Self-test: what makes a nanobody better against a collagen-like protein

The target is a collagen-like protein from the bacterial family Cyclobacteriaceae, and the sequence shown may be only one of its domains.

Target sequence: MVALFVLPACEGPEGPQGPPGVAGVDGQDGEDGEDGISLLNLVVEAEVDFTAENNYSSAFTFEIGEGDNLLVYMLWNVIDEKPLWAPLPNTVFLDEEKTLIYNYQFTADFFMVFMTANTNLSEISEDWKLNHYFRIVYLPGDFLQTNAKIDLNDYEAVTKALGVSEADVVKLD

The site is mostly a strand surface. Leu75, Trp76, Val78 and Pro83 give it greasy patches, Glu45, Glu47 and Glu81 add negative charge, and Tyr133 offers an aromatic face. Beside the strands, a short helix carries Asp127 and Trp128, and a nearby loop carries Asn131.

The binder is a nanobody, a single antibody domain that grips with three loops, CDR1, CDR2 and CDR3. Its residues are numbered straight along the chain.

Starting binder: DVQLQESGGGLVQAGGSLRLSCAASGSISNFIHLGWWRQAPGKEREFVARIDYRGNTKLADSVKGRFTISIDSAENTLALQMNRLKPEDTAVYYCFAFSMGEYWGQGTQVTVSS

Modelled complex:
Amino acid sequence: MVALFVLPACEGPEGPQGPPGVAGVDGQDGEDGEDGISLLNLVVEAEVDFTAENNYSSAFTFEIGEGDNLLVYMLWNVIDEKPLWAPLPNTVFLDEEKTLIYNYQFTADFFMVFMTANTNLSEISEDWKLNHYFRIVYLPGDFLQTNAKIDLNDYEAVTKALGVSEADVVKLD
Amino acid sequence: DVQLQESGGGLVQAGGSLRLSCAASGSISNFIHLGWWRQAPGKEREFVARIDYRGNTKLADSVKGRFTISIDSAENTLALQMNRLKPEDTAVYYCFAFSMGEYWGQGTQVTVSS
Repeated sequence: MVALFVLPACEGPEGPQGPPGVAGVDGQDGEDGEDGISLLNLVVEAEVDFTAENNYSSAFTFEIGEGDNLLVYMLWNVIDEKPLWAPLPNTVFLDEEKTLIYNYQFTADFFMVFMTANTNLSEISEDWKLNHYFRIVYLPGDFLQTNAKIDLNDYEAVTKALGVSEADVVKLD
Repeated sequence: DVQLQESGGGLVQAGGSLRLSCAASGSISNFIHLGWWRQAPGKEREFVARIDYRGNTKLADSVKGRFTISIDSAENTLALQMNRLKPEDTAVYYCFAFSMGEYWGQGTQVTVSS
């Protein structure tokens, strides 16, 4: 099995590997110039199903600028009807022996979320694998320098510093 | 610590309808997923329907067009409307919820007579 971008042929997998890519969010411009990029596509929400067919991962093709960064959060709880977005990596202890991790990685050309575990993912209940929501937060290159005191594990603090409200979140189908 | 309780099960003739309800010990809207599974005697538990926090639904192929899943905000319950019931729908129906983990109800029996 070759790297994350290669569709598997008929052969046996190694440890968890990325699936083929899906259409990315790249290049969606709402307005002219840099302001459109900073306002319209800084936070993207995607629903992901992790299946054996996609090797328990989902990839998005888009360009990430040099020096820019991504943070990923997943919907993990709802408190008083408000969603709680937990940062990745999210480690779950299913029992005394089994551990599951939701994680992400990216390059200049793609981004992916994926699951790994110390057990066979096919044996884990579907409720851990299907219908999970992720928010991908795009950090412009100077964001970390400009906002050095923000707790990056705090989704609301990060999006507030980016000037992104719930109405600005782009939801993928 | 979450408690789920199903109600509305019972005996119904083929072609009939039933409405199942599930109540939670807190707000029904405090979950990422809500849904229904069922288990017939001697068979594995099978998925029936799910609704997520955005209101999107998914139903098993065997029940599409006959069953509807919804949240009843006024009653603070998850509901499963089951129409055109068949003997094959006979099972114990379990409410489930997901938020940081799985939660299951005790189940309610649905029996569809021919």

Nothing here was measured: the structures and the effects on binding are all output from a prediction model. Each mutant below is compared with the running best, which at first is the starting binder. Try to answer each question before reading on.

Can I order S99R, a CDR3 change, without worrying about losing binding?
Result: Yes, predicted binding should hold steady, and the running best stays as it is. The binder's Ser99 hydrogen-bonds to the target's Asn77. Arg99 loses that bond but lies against the same residue, so one contact probably makes up for the other.

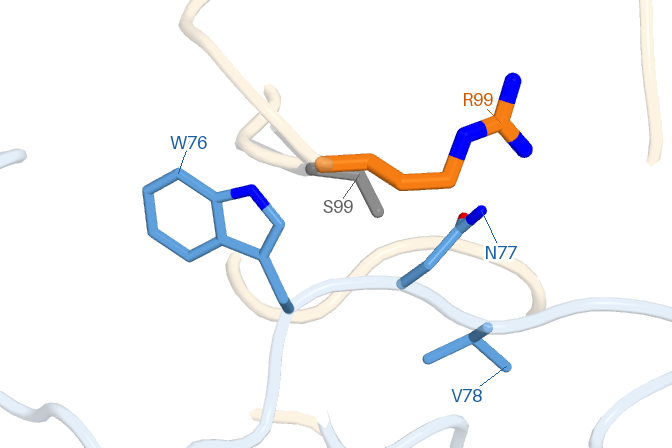
Close-up of S99R near the target's Trp76, Asn77 and Val78, with the old side chain gray, the new one orange and the target blue. These views use one predicted model apiece and draw its polar contacts as dashes; some don't hold up in repeat predictions, and the text doesn't count them.

Suppose S27T + R50S + S99T were introduced into the binder. What would happen to its binding?
Result: It would likely weaken a great deal, by prediction, so none of the three is kept. Thr99 keeps the hydrogen bond to the target's Asn77, and residue 27 in CDR1 has no lasting contact before or after. In CDR2, Arg50 gives up its hydrogen bond to Asn131, which the short Ser50 only grazes. That loss is a plausible cause, but the changes were not separated.

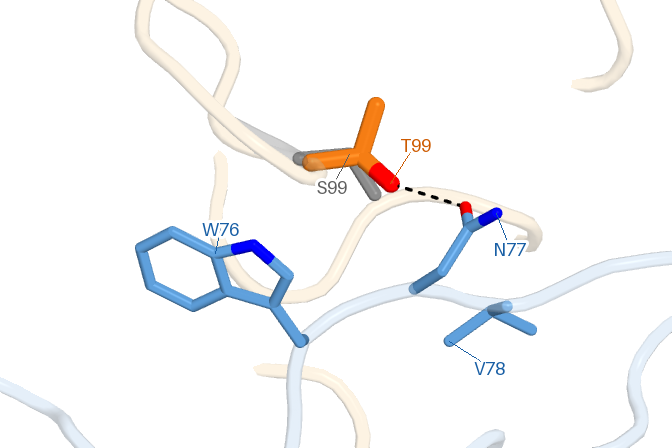
Close-up of S99T beside the target's Trp76, Asn77 and Val78.

Is complex formation with the target favoured or disfavoured by F96I, in CDR3?
Result: Neither; predicted formation is about the same, and the running best stands. Phe96 rests on the target's Asp127, while the smaller Ile96 hardly reaches it. A greasy ring against a charged residue was probably contributing little.

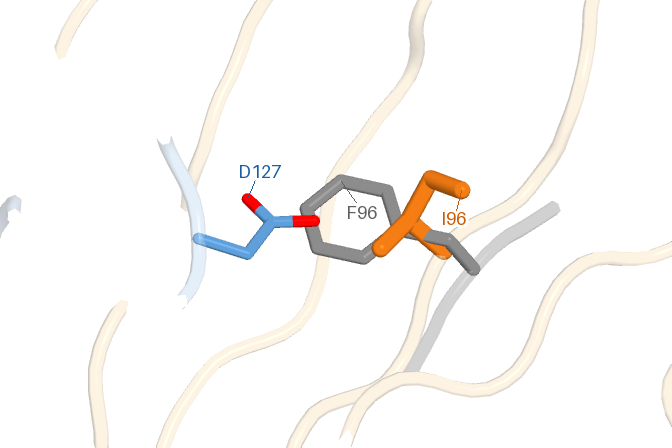
Close-up of F96I and the target's Asp127.

Does S29A, in CDR1, weaken or strengthen binding to the target?
Result: Neither; it's predicted to be steady, and Ser29 stays. Both Ser29 and Ala29 sit against the target's Glu81, so the serine hydroxyl probably matters little here.

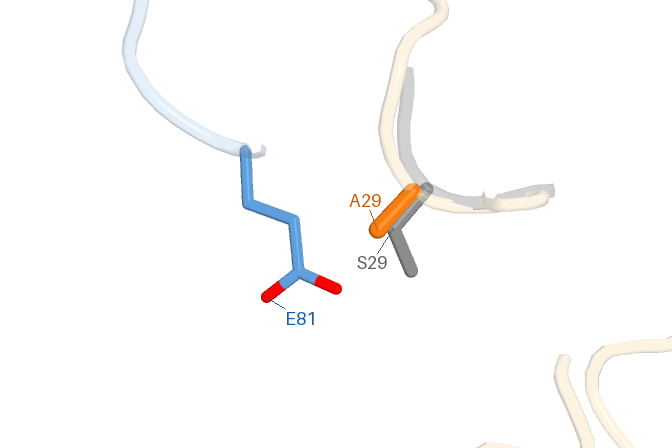
Close-up of S29A and the target's Glu81.

hey, R54K in CDR2: good idea or bad idea for binding?
Result: Bad idea; binding is predicted to drop, and Arg54 stays. Both side chains form a salt bridge with the target's Glu45, and both sit near the like-charged Lys171. What Lys54 loses is the contact with Tyr133 and the side chain of Lys171. Charge alone, it seems, does not replace arginine's broad, flat surface.

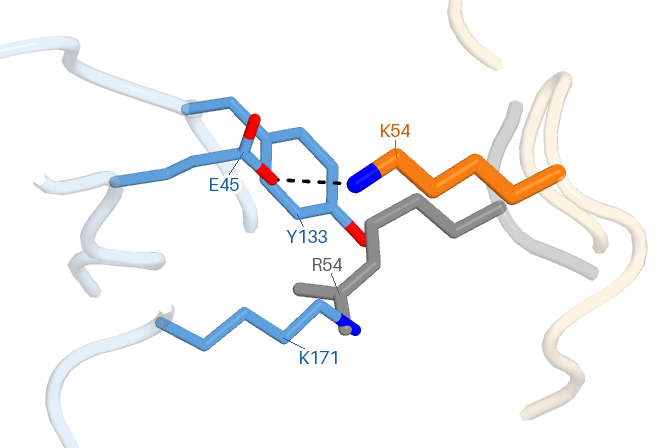
Close-up of R54K with the target's Glu45, Tyr133 and Lys171.

Can I order E102R, in CDR3, without worrying about losing binding?
Result: No, binding likely drops in the model, so Glu102 stays. This one is a puzzle. Glu102 sits close to the target's Asp127, a like charge, and Arg102 turns that into a salt bridge while keeping the hydrogen bond to Ser125. It does lose a hydrogen bond to Trp128, and neighbouring Phe98 leaves Asp127, but the contacts do not clearly explain the result.

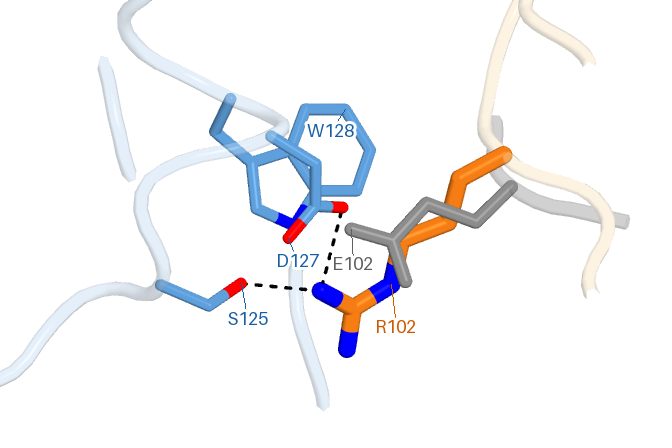
Close-up of E102R among the target's Ser125, Asp127 and Trp128.

Suppose S27Y + F98I + G101Y were introduced. What would happen to binding?
Result: It would probably weaken severely, by prediction, and all three are dropped. Phe98 in CDR3 touches the target's Trp76, Asp127, Trp128 and His132; Ile98 keeps only Asp127 and Trp128. Tyr27 and Tyr101 find no lasting contact. Losing the aromatic ring at 98 may matter, though the mutant cannot isolate it.

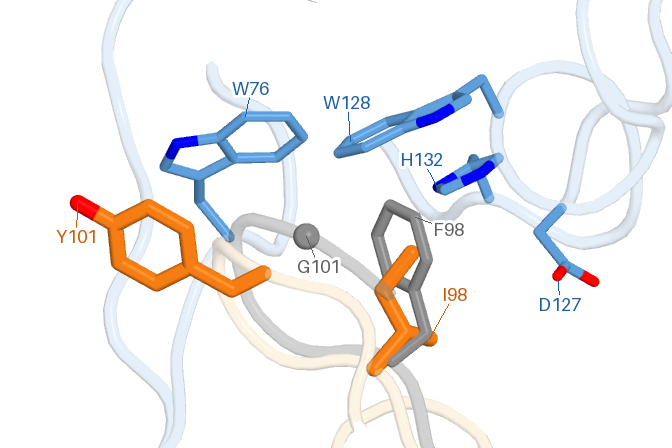
Close-up of F98I and G101Y near the target's Trp76, Asp127, Trp128 and His132.

Is complex formation favoured or disfavoured by G101E, in CDR3?
Result: Neither; formation is predicted to be much the same, and Gly101 stays. Glycine and glutamate alike only graze the target's Trp128, so the added charge probably has little to act on.

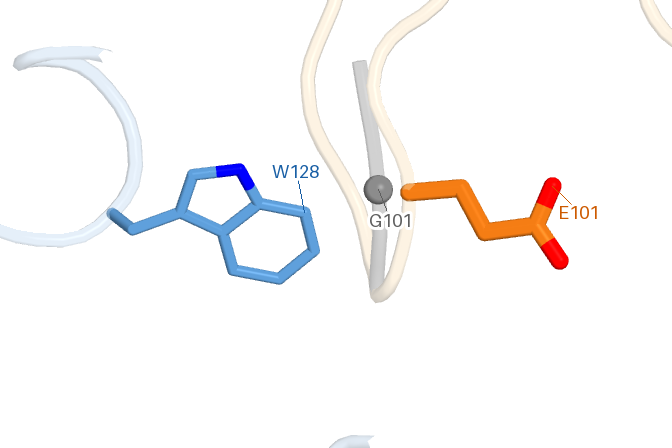
Close-up of G101E and the target's Trp128.

Does F98R weaken or strengthen binding to the target?
Result: Weakens, by prediction, so Phe98 stays. Arg98 loses the firm contact with the target's Trp76 and Trp128 and only brushes Asp127, Asn131 and His132. The whole binder also shifts in its modelled pose. A charged chain is probably a poor substitute for an aromatic ring between those tryptophans.

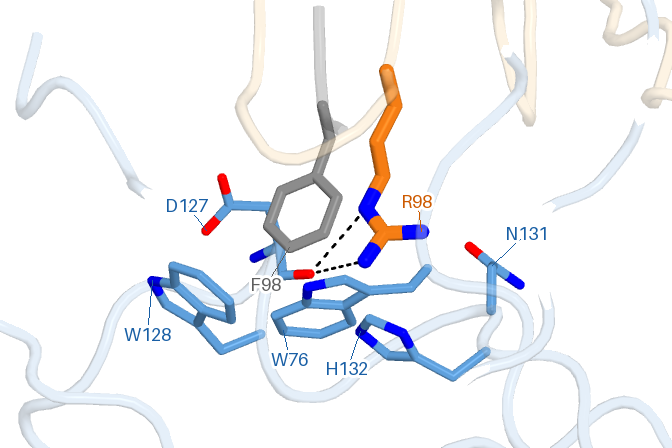
Close-up of F98R with the target's Trp76, Asp127, Trp128, Asn131 and His132.

hey, I32V + R54D + S99Y: good idea or bad idea for binding?
Result: Bad idea; binding is predicted to drop sharply, and nothing is kept. Asp54 puts a negative charge beside the target's Glu45, though it gains a salt bridge with Lys171. Val32 in CDR1 still covers Leu75 and Asn77, and Tyr99 trades a hydrogen bond with Asn77 for packing. The clash of charges at Glu45 is a likely contributor, not a proven one.

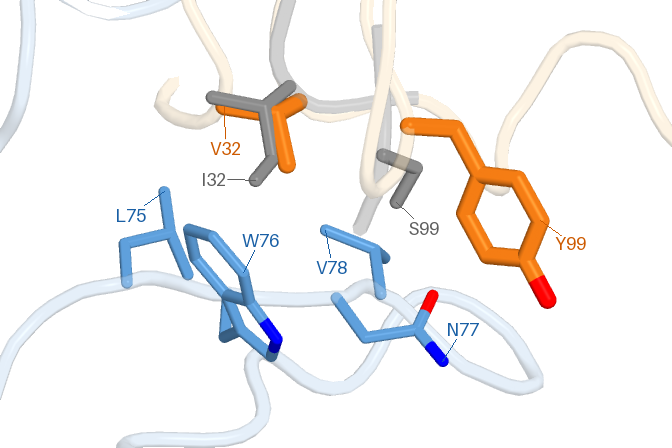
Close-up of I32V and S99Y around the target's Leu75, Trp76, Asn77 and Val78.

Can I order S29K without worrying about losing binding?
Result: Yes, binding should improve by prediction, and S29K joins the running best. Lys29 lies against the target's Glu81 as Ser29 did, but brings a positive charge to an acidic residue, which probably helps. In addition, Ser27 now hydrogen-bonds to Glu81, and Ser99 to the backbone of Val78.

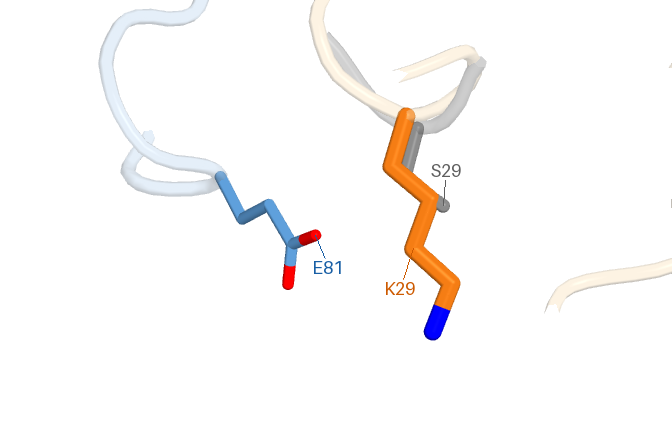
Close-up of S29K and the target's Glu81.

Suppose S99G were introduced into the binder. What would happen to its binding?
Result: It would probably weaken, by prediction, so Ser99 stays. Ser99 now hydrogen-bonds to the target's Asn77 and to the backbone of Val78. Glycine has no side chain to make either bond, which is the likely reason.

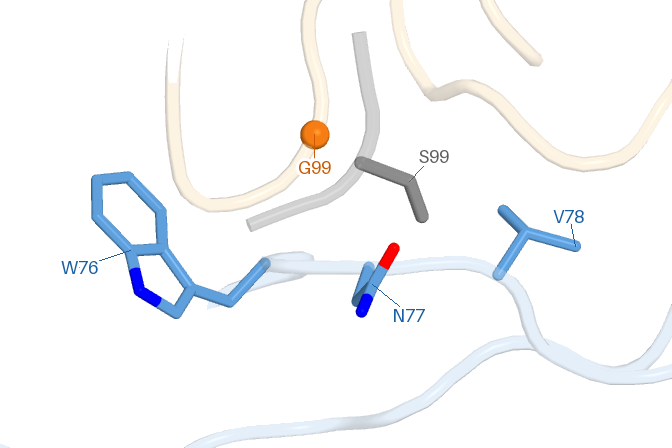
Close-up of S99G beside the target's Trp76, Asn77 and Val78.

Is complex formation favoured or disfavoured by D52F + Y53A + F96L?
Result: Strongly disfavoured, by prediction, and all three are dropped. In CDR2, Phe52 still covers the target's Asn131 and Tyr133 but loses Asp52's hydrogen bonds to them. Ala53 abandons Leu75 and Pro83, while Leu96 keeps its place on Asp127. The two CDR2 losses probably share the blame, in unknown proportion.

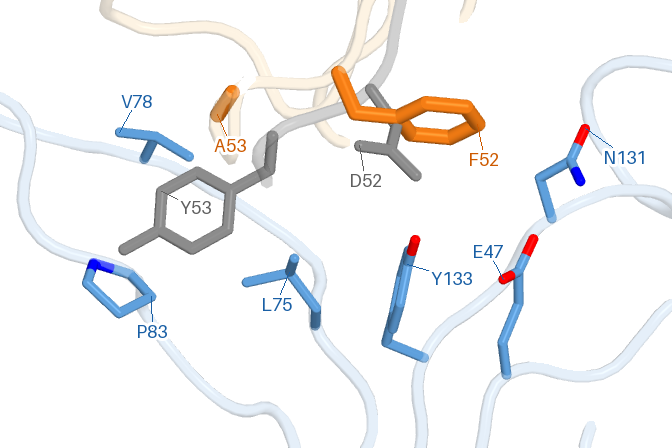
Close-up of D52F and Y53A with the target's Glu47, Leu75, Val78, Pro83, Asn131 and Tyr133.

Does I32V + H33R + M100G weaken or strengthen binding to the target?
Result: Strengthens, by prediction, and all three join the running best. In CDR1, Val32 covers the target's Leu75, Trp76 and Asn77. His33 hydrogen-bonds to the backbone of Asn131 alone; the longer Arg33 also reaches that of Asp127 and Leu130. In CDR3, Gly100 gives up methionine's side-chain contacts but keeps the backbone-to-backbone bond with Trp76. Arginine's extra reach may drive the gain, but the three were only tried together.

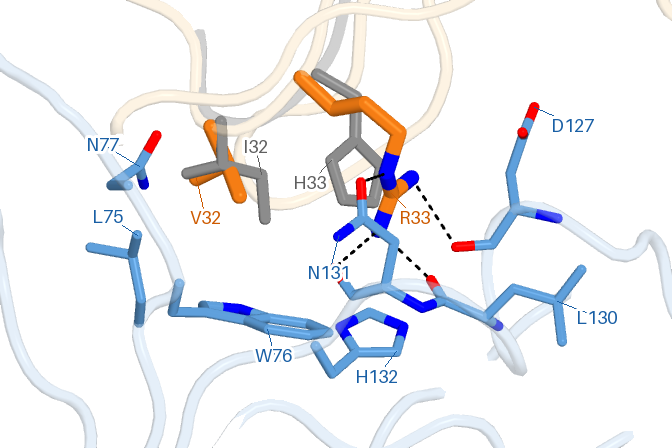
Close-up of H33R and I32V near the target's Leu75, Trp76, Asn77, Asp127, Leu130, Asn131 and His132.

hey, E102F: good idea or bad idea for binding?
Result: Bad idea; binding is predicted to drop, and Glu102 stays. Phe102 still lies on the target's Asp127 and Trp128 but cannot keep the hydrogen bond to Ser125. Phe96 and Phe98 also lose Asp127. Losing a polar group is a likely part of the cause.

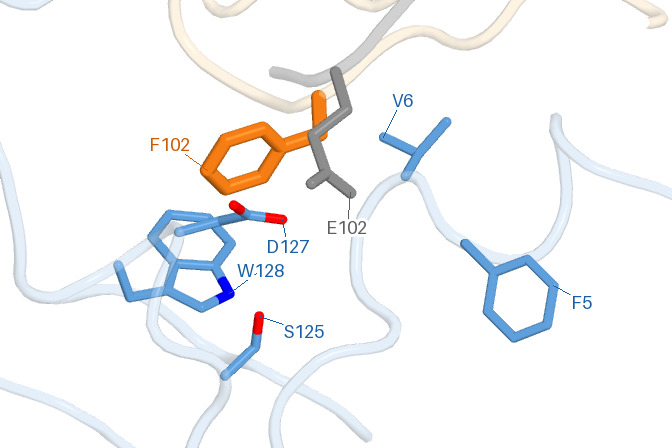
Close-up of E102F with the target's Ser125, Asp127 and Trp128.

Can I order R54Y without worrying about losing binding?
Result: Yes, binding should improve by prediction, and R54Y joins the running best. Tyr54 gives up the salt bridge with the target's Glu45 but hydrogen-bonds to Glu45 and Arg135 and rests on Glu45 and Tyr133. It also removes a positive charge from beside Lys171. An aromatic ring with a polar tip probably suits this mixed patch.

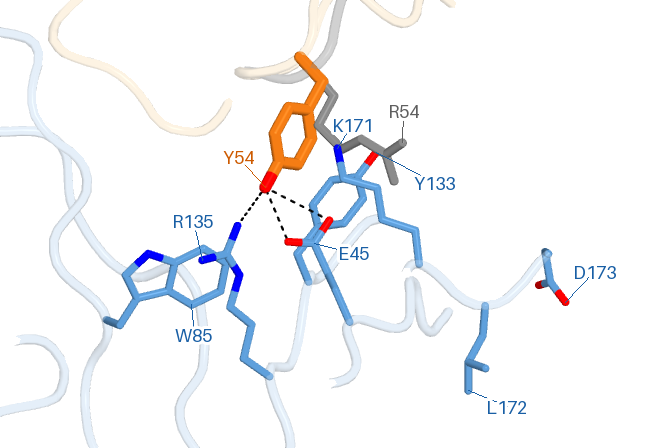
Close-up of R54Y near the target's Glu45, Tyr133, Arg135 and Lys171.

Suppose F31W + F98I + S99K were introduced. What would happen to binding?
Result: It would likely weaken, by prediction, and none is kept. Lys99 holds both of serine's hydrogen bonds, and Trp31 only skims the target's Val78, as Phe31 did. Ile98 again loses Trp76 and His132, a plausible cause that this mutant does not isolate.

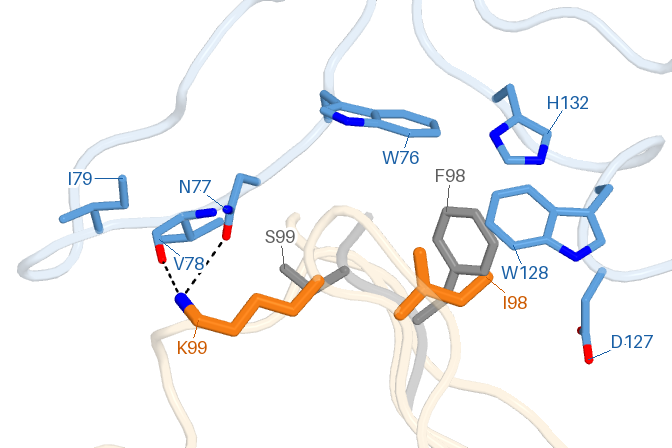
Close-up of F98I and S99K with the target's Trp76, Asn77, Val78, Asp127, Trp128 and His132.

Is complex formation favoured or disfavoured by N30Y + D52N + E102Q?
Result: Strongly disfavoured, by prediction, so the running best stands. Tyr30 loses Asn30's hydrogen bond to the backbone of the target's Glu81. Asn52 keeps its bonds to Asn131 and Tyr133. Gln102 swaps its bond to Ser125 for one to Asp127. Several polar contacts are rearranged at once, and the contacts do not show which change matters most.

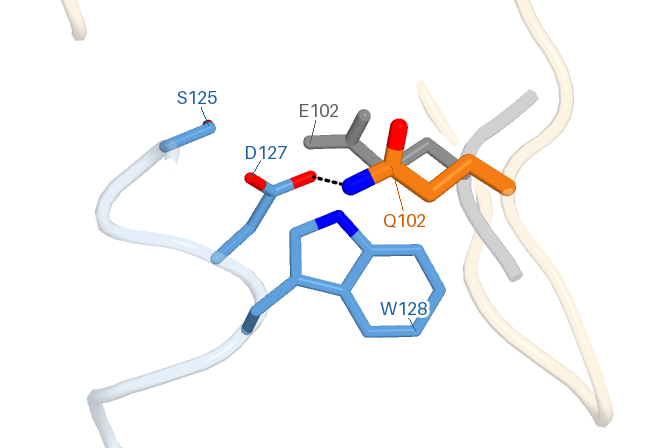
Close-up of E102Q with the target's Ser125, Asp127 and Trp128.

The overall best is therefore the starting binder plus S29K + I32V + H33R + R54Y + M100G. It is predicted to bind far better than the start, through a confidently modelled interface.

Final binder: DVQLQESGGGLVQAGGSLRLSCAASGSIKNFVRLGWWRQAPGKEREFVARIDYYGNTKLADSVKGRFTISIDSAENTLALQMNRLKPEDTAVYYCFAFSGGEYWGQGTQVTVSS

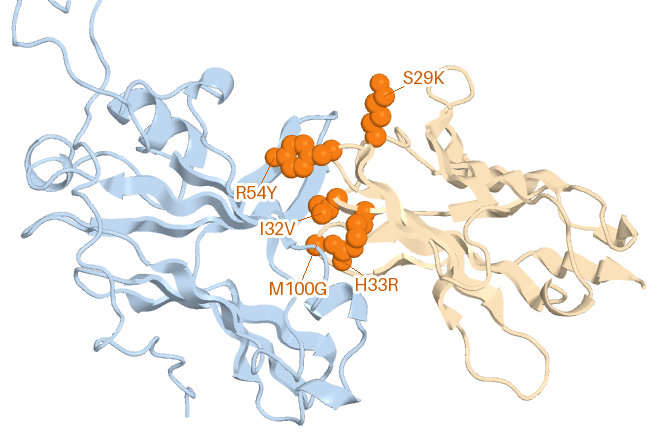
The whole final complex, with the target pale blue, the binder pale orange and the side chains that differ from the start shown as orange spheres.

What does this target want from a binder? At 98, the predictions favor an aromatic side chain: arginine alone weakens binding, and isoleucine appears only in weaker combinations. At 54 they favor tyrosine, which beats arginine, while lysine falls short. At 29 a positive charge facing Glu81 helps where alanine does nothing. At 99 a small polar residue is a safe choice; glycine costs binding, though arginine was tolerated at the start. Glu102 is best kept, even beside Asp127, for reasons only partly clear.

Other lessons are less certain. Arg33 arrived in a winning group with Val32 and Gly100, so its share is unknown. Arg50, Asp52 and Tyr53 were changed only within losing groups, so keeping them is the cautious choice. Positions 96 and 101 look tolerant, since single changes there made little difference. Above all, the predictions favor avoiding a negative charge near Glu45 and the loss of aromatic cover over Trp76 and Trp128.